Researcher: A phenylalanine on a target loop, with a binder helix resting against it, marks this site on a DUF1934 domain-containing protein from Planococcaceae.

The target is: MAQPPTAPVKLKLITTITHKGQKPEKIELWSTGTIMRKRDQVYLQYEEILEDKKMKTTLRFGENDAIIMRNGDIKMRLPFTLHAFQRGHYEAAFGTMPIMTLTKKIAFDEAEDGSNSGRFFVHYELLAGDESVGDYVLELTYTEGTE

The starting 94-residue minibinder is: MEELLRRLRAAANAGKDDFNAAVRAYREALENREGMSRVELQEAVFDGFEAVPALADQVRSLSGGDREEAGRTLRDLADLLKRLFREVIPKRYF

Predicted complex (target, then binder):
């Protein structure tokens, strides 16, 4: 089977972060990237620069799971499986730390009209050293095109 | 910070007094941040988190008031680590 082509997309990522006893904080990102479909999985890739750190983020969406991977000045793996603890890692210049996610809700919905559009949702706790460091809701929408 | 981290790790096998002293000293060093670059602070926060599970096991091995005091002492460090994590690690990474 021929390798499926990549296509440009625009994306909007909203992360809502909640610490115990505090109001939620919302972080929004608009970017462009590329999308590729391979078998039953969808891969979305985009670049980020934050505080002089460069990284390429790859999201892989499956039917019942997902993975966020970052590679560059920061290396990270955040796996998600509904209702399960999953072990990942976070690596920066200062060192490496095992992290975990506990996924409370996850959904991935593709457009059925053949367009390269869709949305992804995940609600999870992030843990470091067995301590919850935050409750995260990540909402991603992507549509065909650039800008 | 290297000596304080060694004491912190050793606290996982220490009695209440040495446990509390080591954990408090590490917490105070992080709170003061004197002489630490941003990268050094990030490293110390992650090293602290790495130590927490073994320290929590030691707290559970104590009983009565000793466990309660050591538990509060560890919780104070864990709370500082969570606050510093939020401050020094960009939220967008996650």
């Amino acid at each position: 089977m021929a390798q499926p082509p990549t296509a440009p997309v625009k994306l909007k990522l909203i992360t809502t972060i909640t610490h115990k006893g505090q109001k939620p904080e919302k972080i929004e990102l608009w970017s462009t990237g590329t999308i590729m479909r391979k078998r039953d999985q969808v891969y979305l890739q985009y670049e980020e620069i934050l505080e002089d750190k460069k990284m390429k983020t790859t999201l892989r969406f499956g039917e019942n799971d997902a993975i966020i991977m970052r590679n560059g000045d920061i290396k990270m793996r955040l796996p998600f499986t509904l209702h399960a603890f999953q072990r990942g890692h976070y690596e920066a210049a200062f060192g490496t730390m095992p992290i975990m996610t506990l996924t409370k809700k996850i959904a991935f919905d593709e457009a059925e009209d053949g367009s390269n559009s869709g949305r992804f949702f995940v609600h999870y706790e992030l843990l470091a050293g067995d301590e919850s460091v935050g409750d995260y809701v990540l909402e991603l929408t992507y549509t065909e095109g650039t800008e | 910070m290297e000596e304080l981290l060694r004491r912190l790790r050793a606290a996982a096998n220490a009695g209440k007094d040495d446990f509390n002293a080591a954990v408090r000293a590490y917490r105070e060093a992080l709170e003061n941040r004197e002489g630490m670059s941003r990268v050094e602070l990030q490293e110390a926060v992650f090293d602290g988190f790495e130590a927490v599970p073994a320290l929590a096991d030691q707290v559970r091995s104590l009983s009565g008031g000793d466990r309660e005091e050591a538990g509060r002492t560890l919780r104070d460090l864990a709370d500082l680590l969570k606050r510093l994590f939020r401050e020094v690690i960009p939220k967008r990474y996650f």

Modeller: Binder helices 3 and 4 and the tail loop form the interface. All structures and binding effects here are computed, not measured.

Researcher: Is p.Glu43Arg a gain-of-binding mutant?

Modeller: Yes, a large predicted gain, so it is kept. On helix 3, both side chains touch target Phe94, but arginine also hydrogen-bonds to its backbone. Removing the negative charge may matter too.

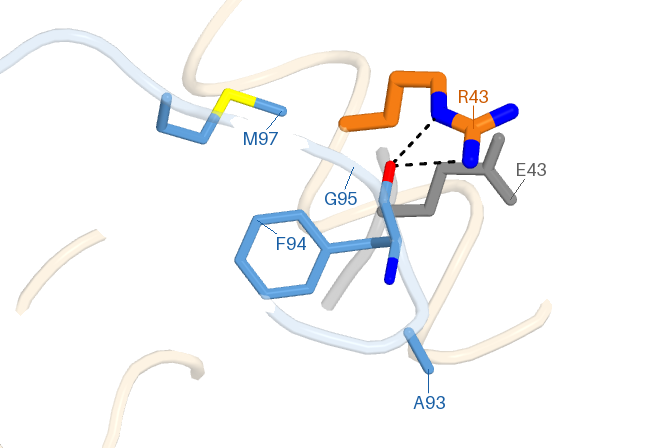
The p.Glu43Arg site, with the old side chain gray, the new orange, and target residues including Phe94 and Gly95 blue. Each close-up shows one of several predicted models, with close polar atoms joined by dashes; a bond that most other predictions lack is treated as absent in the text.

Researcher: Does p.Phe85His improve on the best design so far?

Modeller: No, it is a large predicted step backward. On helix 4, Phe85 lies against target Leu126 and Val133. In a shifted pose, histidine instead meets target Met97 and Ala128 and hydrogen-bonds to Tyr90. A polar ring probably suits the original greasy patch poorly.

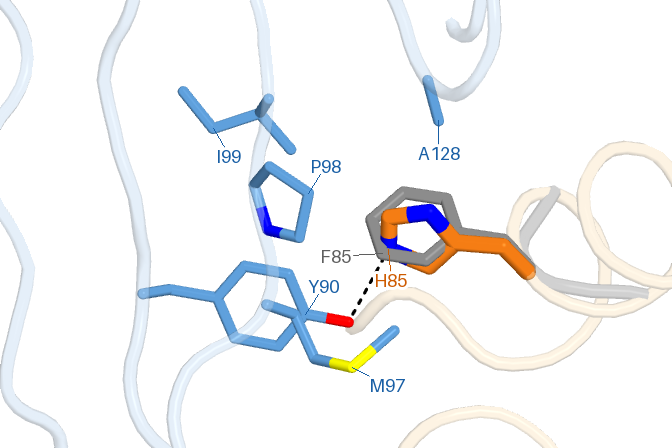
The p.Phe85His site near target Tyr90, Met97 and Ala128, with the old binder overlaid on the new pose.

Researcher: Should p.Val52Thr/p.Phe85Tyr go into affinity maturation?

Modeller: No, it badly undermines predicted binding. Position 52 on helix 3 loses target Glu131. The pose shifts, and Tyr85 leaves target Leu126 and Val133, hydrogen-bonding to the Pro98 backbone. Either added hydroxyl could be responsible.

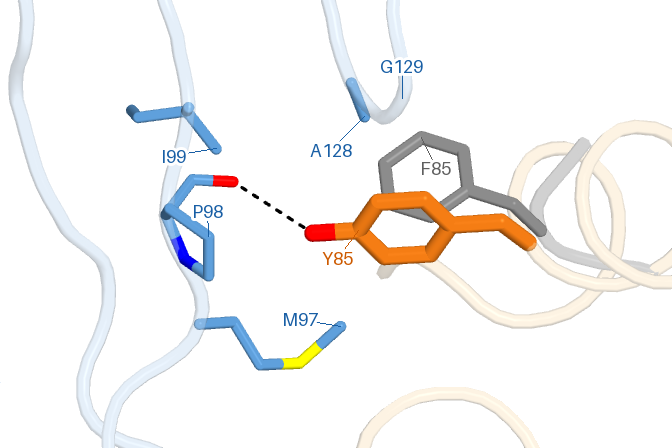
The p.Phe85Tyr site near target Met97 and Pro98, with the old binder overlaid on the new pose.

Researcher: Does p.Glu50Leu/p.Phe85Tyr bind less or more avidly?

Modeller: Far less avidly, by prediction. Glu50 on helix 3 normally touches target Pro98, but this mutant cannot be placed reliably, so its contacts are unknown. Tyr85 is again suspect, though not isolated.

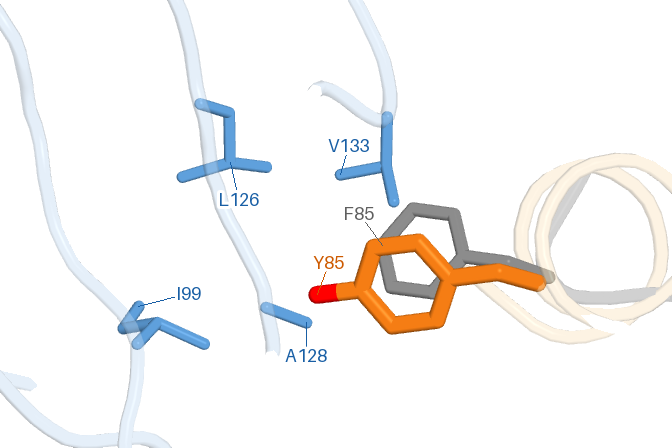
The p.Phe85Tyr site near target Leu126 and Val133, with the mutant overlaid on the earlier pose.

Researcher: Does p.Ala78Asn/p.Lys91Trp gain binding?

Modeller: No, predicted binding falls sharply. Position 78 on helix 4 loses target Glu131. In the tail, tryptophan gives up lysine's salt bridge to target Glu25 and reaches Met97, Leu126 and Val133, perhaps competing with binder Phe85. Either mutation could carry the cost.

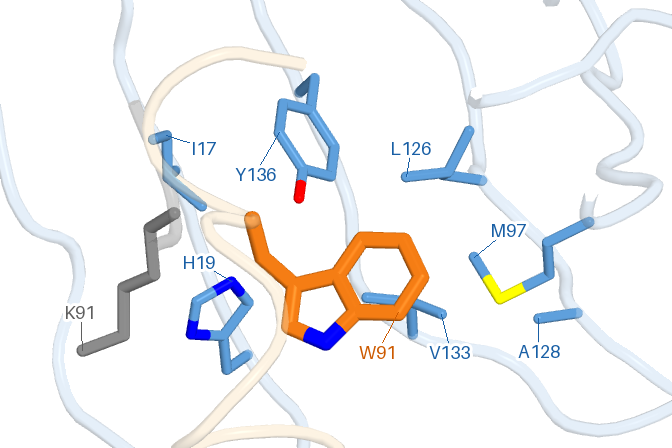
The p.Lys91Trp site with target Met97, Leu126 and Val133.

Researcher: Is p.Phe46Ala an improvement?

Modeller: Yes, a predicted improvement, and it carries forward. This helix 3 position still touches target Phe94 and Met97, while binder Phe85 and Ile89 now reach that methionine too. Removing the ring may let its neighbours settle closer.

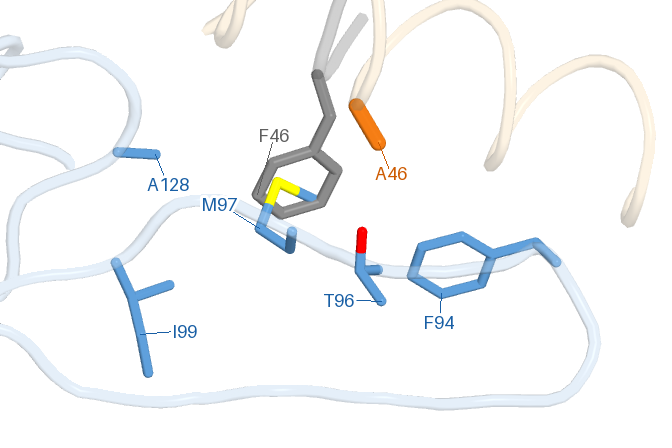
The p.Phe46Ala site with target Phe94 and Met97.

Researcher: Does p.Arg43Phe/p.Phe85Trp belong in affinity maturation?

Modeller: No, expected binding is much weaker. Beforehand, Arg43 only grazes target Phe94, and Phe85 rests on target Met97 and Val133. Tryptophan may be too bulky, but there is no dependable pose to show why the pair loses.

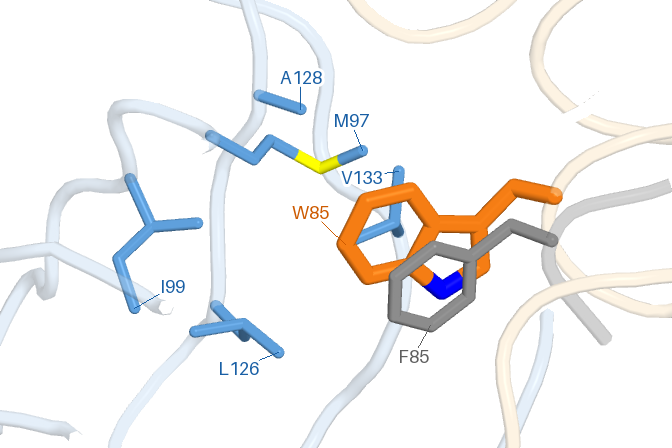
The p.Phe85Trp site with target Met97, Leu126 and Val133.

Researcher: How avidly does p.Lys82Arg/p.Arg92Lys bind by comparison?

Modeller: About equally, as modelled, so neither is kept. Position 82 on helix 4 retains its salt bridge to target Glu131. Tail position 92 loses its bridge to target Glu51 but stays against Ile27 and Leu50, suggesting that this bridge is dispensable.

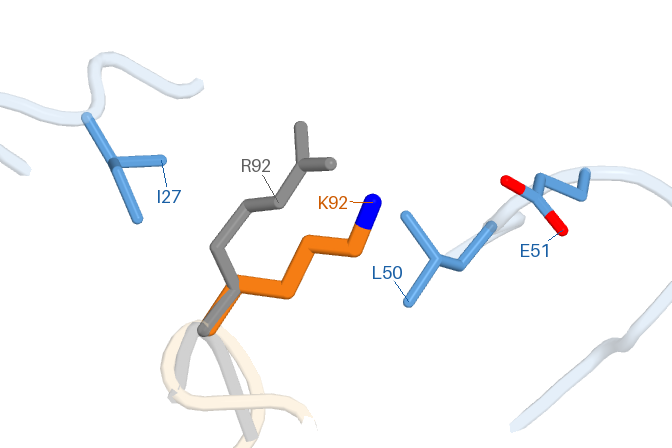
The p.Arg92Lys site with target Ile27, Leu50 and Glu51.

Researcher: Would p.Glu2Ser/p.Arg43Gln count as a gain?

Modeller: No, predicted binding is about unchanged, and the pair is set aside. Position 2 on helix 1 makes no lasting contact either way. Gln43 lies against target Phe94 and hydrogen-bonds to the Gly95 backbone, so a positive charge seems unnecessary here.

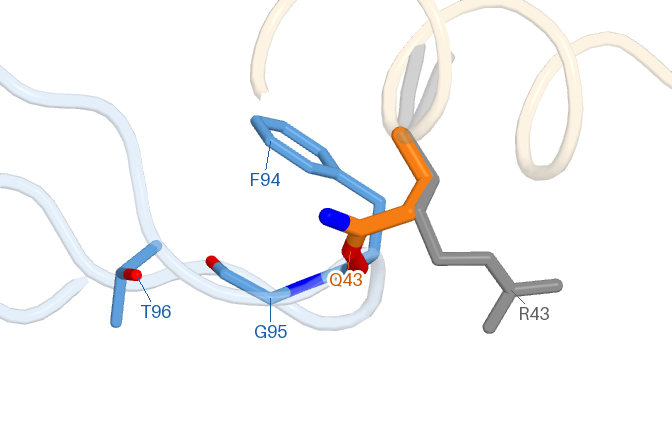
The p.Arg43Gln site with target Phe94 and Gly95.

Researcher: Does p.Phe49Tyr/p.Glu50Leu improve on the best design so far?

Modeller: No, the predicted setback is large. On helix 3, Phe49 spans target Pro98, Ala128, Gly129, Glu131 and Val133, whereas tyrosine keeps only Ala128. Leu50 still touches target Pro98. The hydroxyl may fit this largely nonpolar surface poorly, though leucine could contribute.

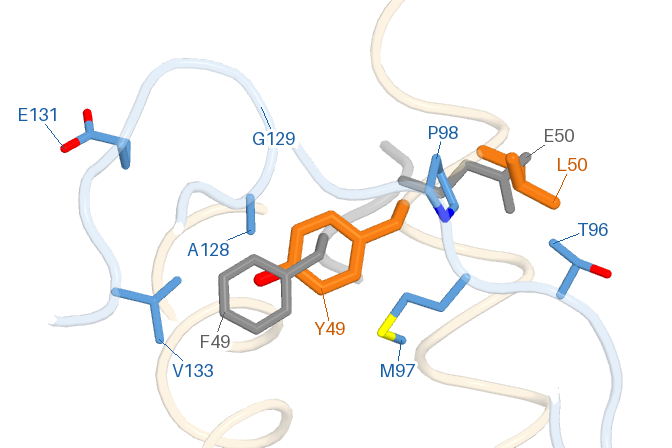
The p.Phe49Tyr/p.Glu50Leu sites with target Pro98, Ala128 and Val133.

Researcher: Should p.Arg43Glu go into affinity maturation?

Modeller: No, it greatly weakens predicted binding. Both residues merely brush target Phe94, so contacts don't explain it. Since glutamine appears tolerated, I infer that negative charge is unwelcome near this loop's backbone carbonyls.

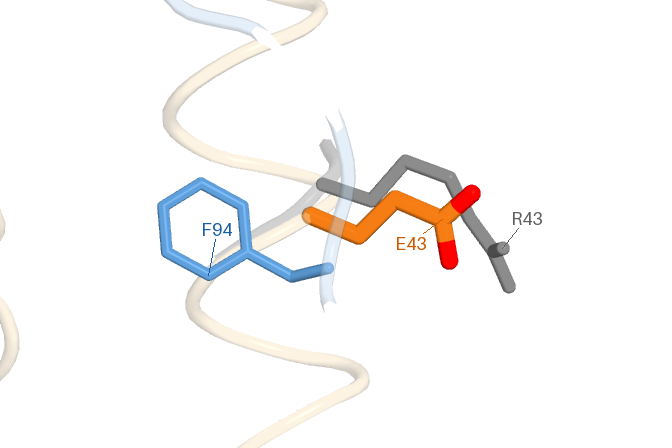
The p.Arg43Glu site with target Phe94.

Researcher: Does p.Arg43Tyr/p.Phe94Trp bind less or more avidly?

Modeller: Much less avidly in the prediction, with no trustworthy pose. The binder's own Phe94 ends the tail, against target Leu78 and Tyr136. Tryptophan might overfill that pocket, but tyrosine beside the target loop could also be responsible.

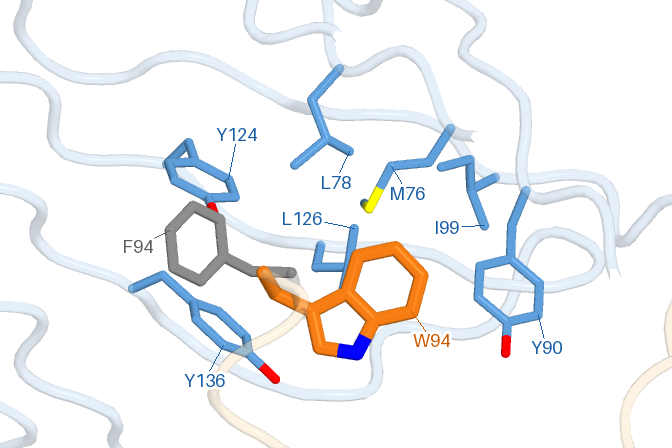
The binder's p.Phe94Trp site with target Leu78, Tyr124 and Tyr136.

Researcher: Is p.Tyr93Trp a gain-of-binding mutant?

Modeller: No, it is predicted to be neutral and is not kept. This tail position retains target Leu50 and a backbone hydrogen bond to Arg70, but loses target Lys53, Ile74 and Tyr90. Those ring contacts apparently add little.

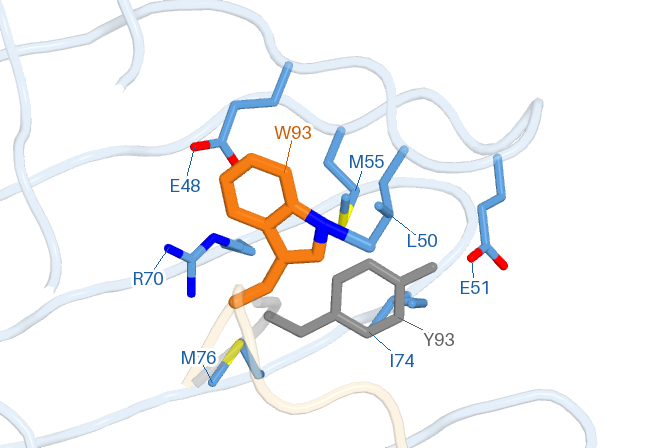
The p.Tyr93Trp site with target Leu50, Arg70 and Ile74.

Researcher: Is p.Arg27Lys/p.Ala78Val an improvement?

Modeller: Yes, predicted binding improves, and both carry forward. Position 27 on helix 2 has no stable target contact with either residue. Val78, like alanine, touches target Glu131 and may fill the space better, although its effect isn't isolated.

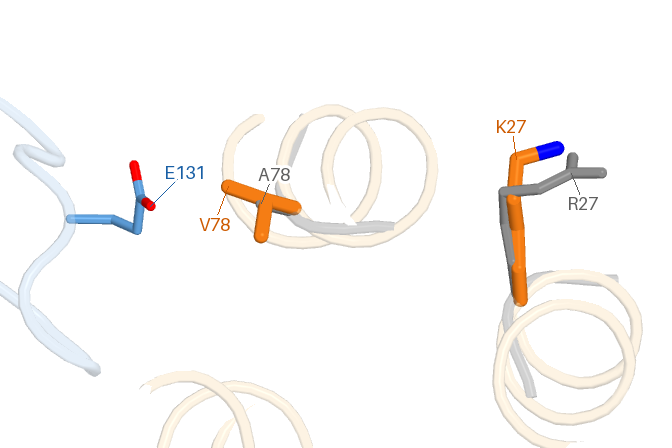
The p.Arg27Lys/p.Ala78Val sites with target Glu131.

Researcher: Does p.Phe49Ile/p.Arg86Met merit affinity maturation?

Modeller: No, it lowers expected binding. Ile49 keeps target Ala128 and adds Pro98, but loses Met97, Gly129 and Val133. On helix 4, Met86 keeps target His19 and adds Val133. A branched chain may cover less than the flat ring at 49, though either mutation could matter.

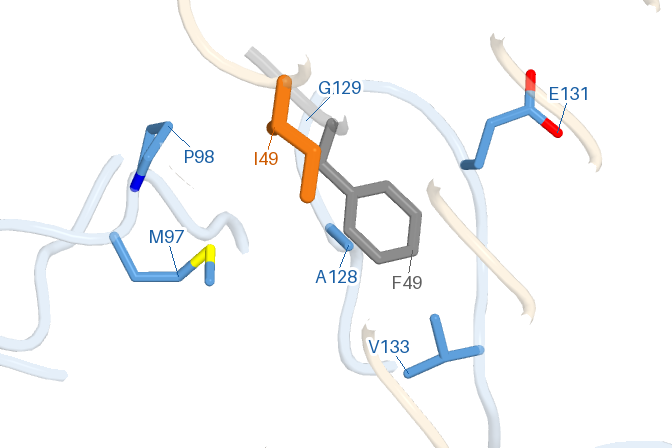
The p.Phe49Ile site with target Met97, Ala128 and Val133.

Researcher: Is p.Lys82Asn less or more avid?

Modeller: Less avid, by prediction. Short, neutral asparagine touches target Val133 but forfeits the salt bridge to Glu131. Lysine and arginine both make that bridge, suggesting that charge and reach matter here.

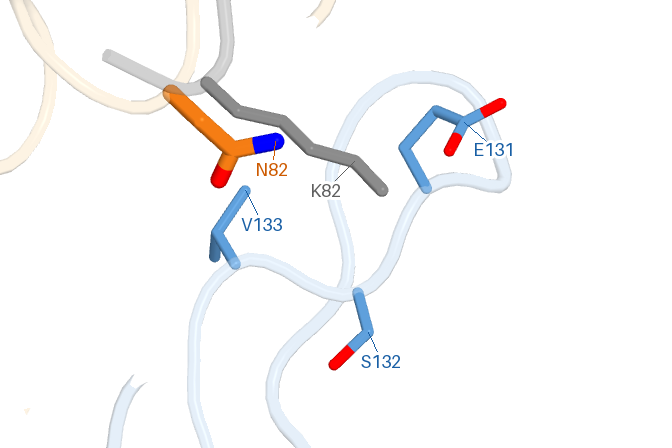
The p.Lys82Asn site with target Glu131 and Val133.

Researcher: Does p.Lys91Gln/p.Tyr93Ala gain binding?

Modeller: Yes, it gains predicted binding, and both are kept. Gln91 gives up target Ile17 and the Glu25 salt bridge, adds a hydrogen bond to His19 and still bonds to Tyr136. Ala93 sheds the ring contacts but keeps its backbone bond to target Arg70, which needs no large side chain. The credit cannot be divided.

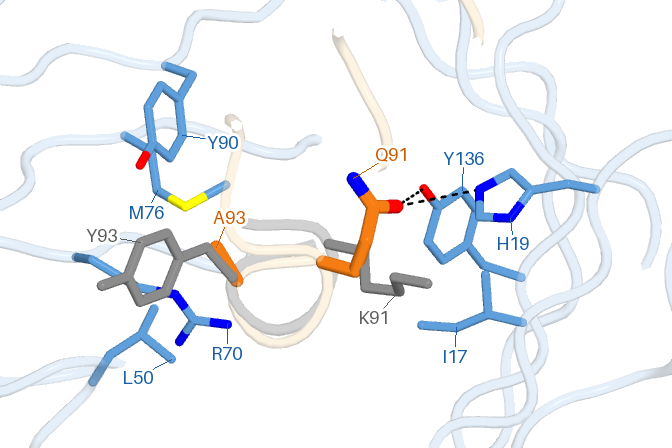
The p.Lys91Gln/p.Tyr93Ala sites with target His19, Arg70 and Tyr136.

Researcher: Which design is best overall?

Modeller: The one carrying p.Arg27Lys/p.Glu43Arg/p.Phe46Ala/p.Ala78Val/p.Lys91Gln/p.Tyr93Ala, predicted to bind far better than the start, with a confidently modelled interface.

Its sequence is: MEELLRRLRAAANAGKDDFNAAVRAYKEALENREGMSRVELQRAVADGFEAVPALADQVRSLSGGDREEAGRTLRDLVDLLKRLFREVIPQRAF

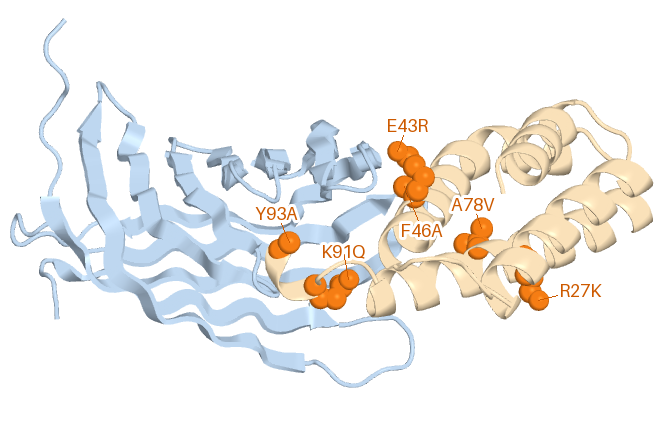
The final complex, with the target pale blue, the binder pale orange and side chains differing from the start as orange spheres.

Researcher: What does this target want from a binder?

Modeller: The predictions favor phenylalanines at binder positions 49 and 85, covering target Met97 and Val133, and at 94, in the pocket lined by target Leu78 and Tyr136. Beside the target's Phe94 loop, they favor arginine or glutamine at binder position 43 and a small residue at 46. Facing target Glu131, they prefer a long, positive side chain at 82 and accommodate valine at 78. The tail does well with Gln91 and Ala93 together, held by hydrogen bonds.

They argue against glutamate at 43, histidine at 85 and asparagine at 82. Less certainly, because the mutations come in pairs, they disfavor tyrosine or isoleucine at 49, larger rings at 85 or 94, and tryptophan at 91.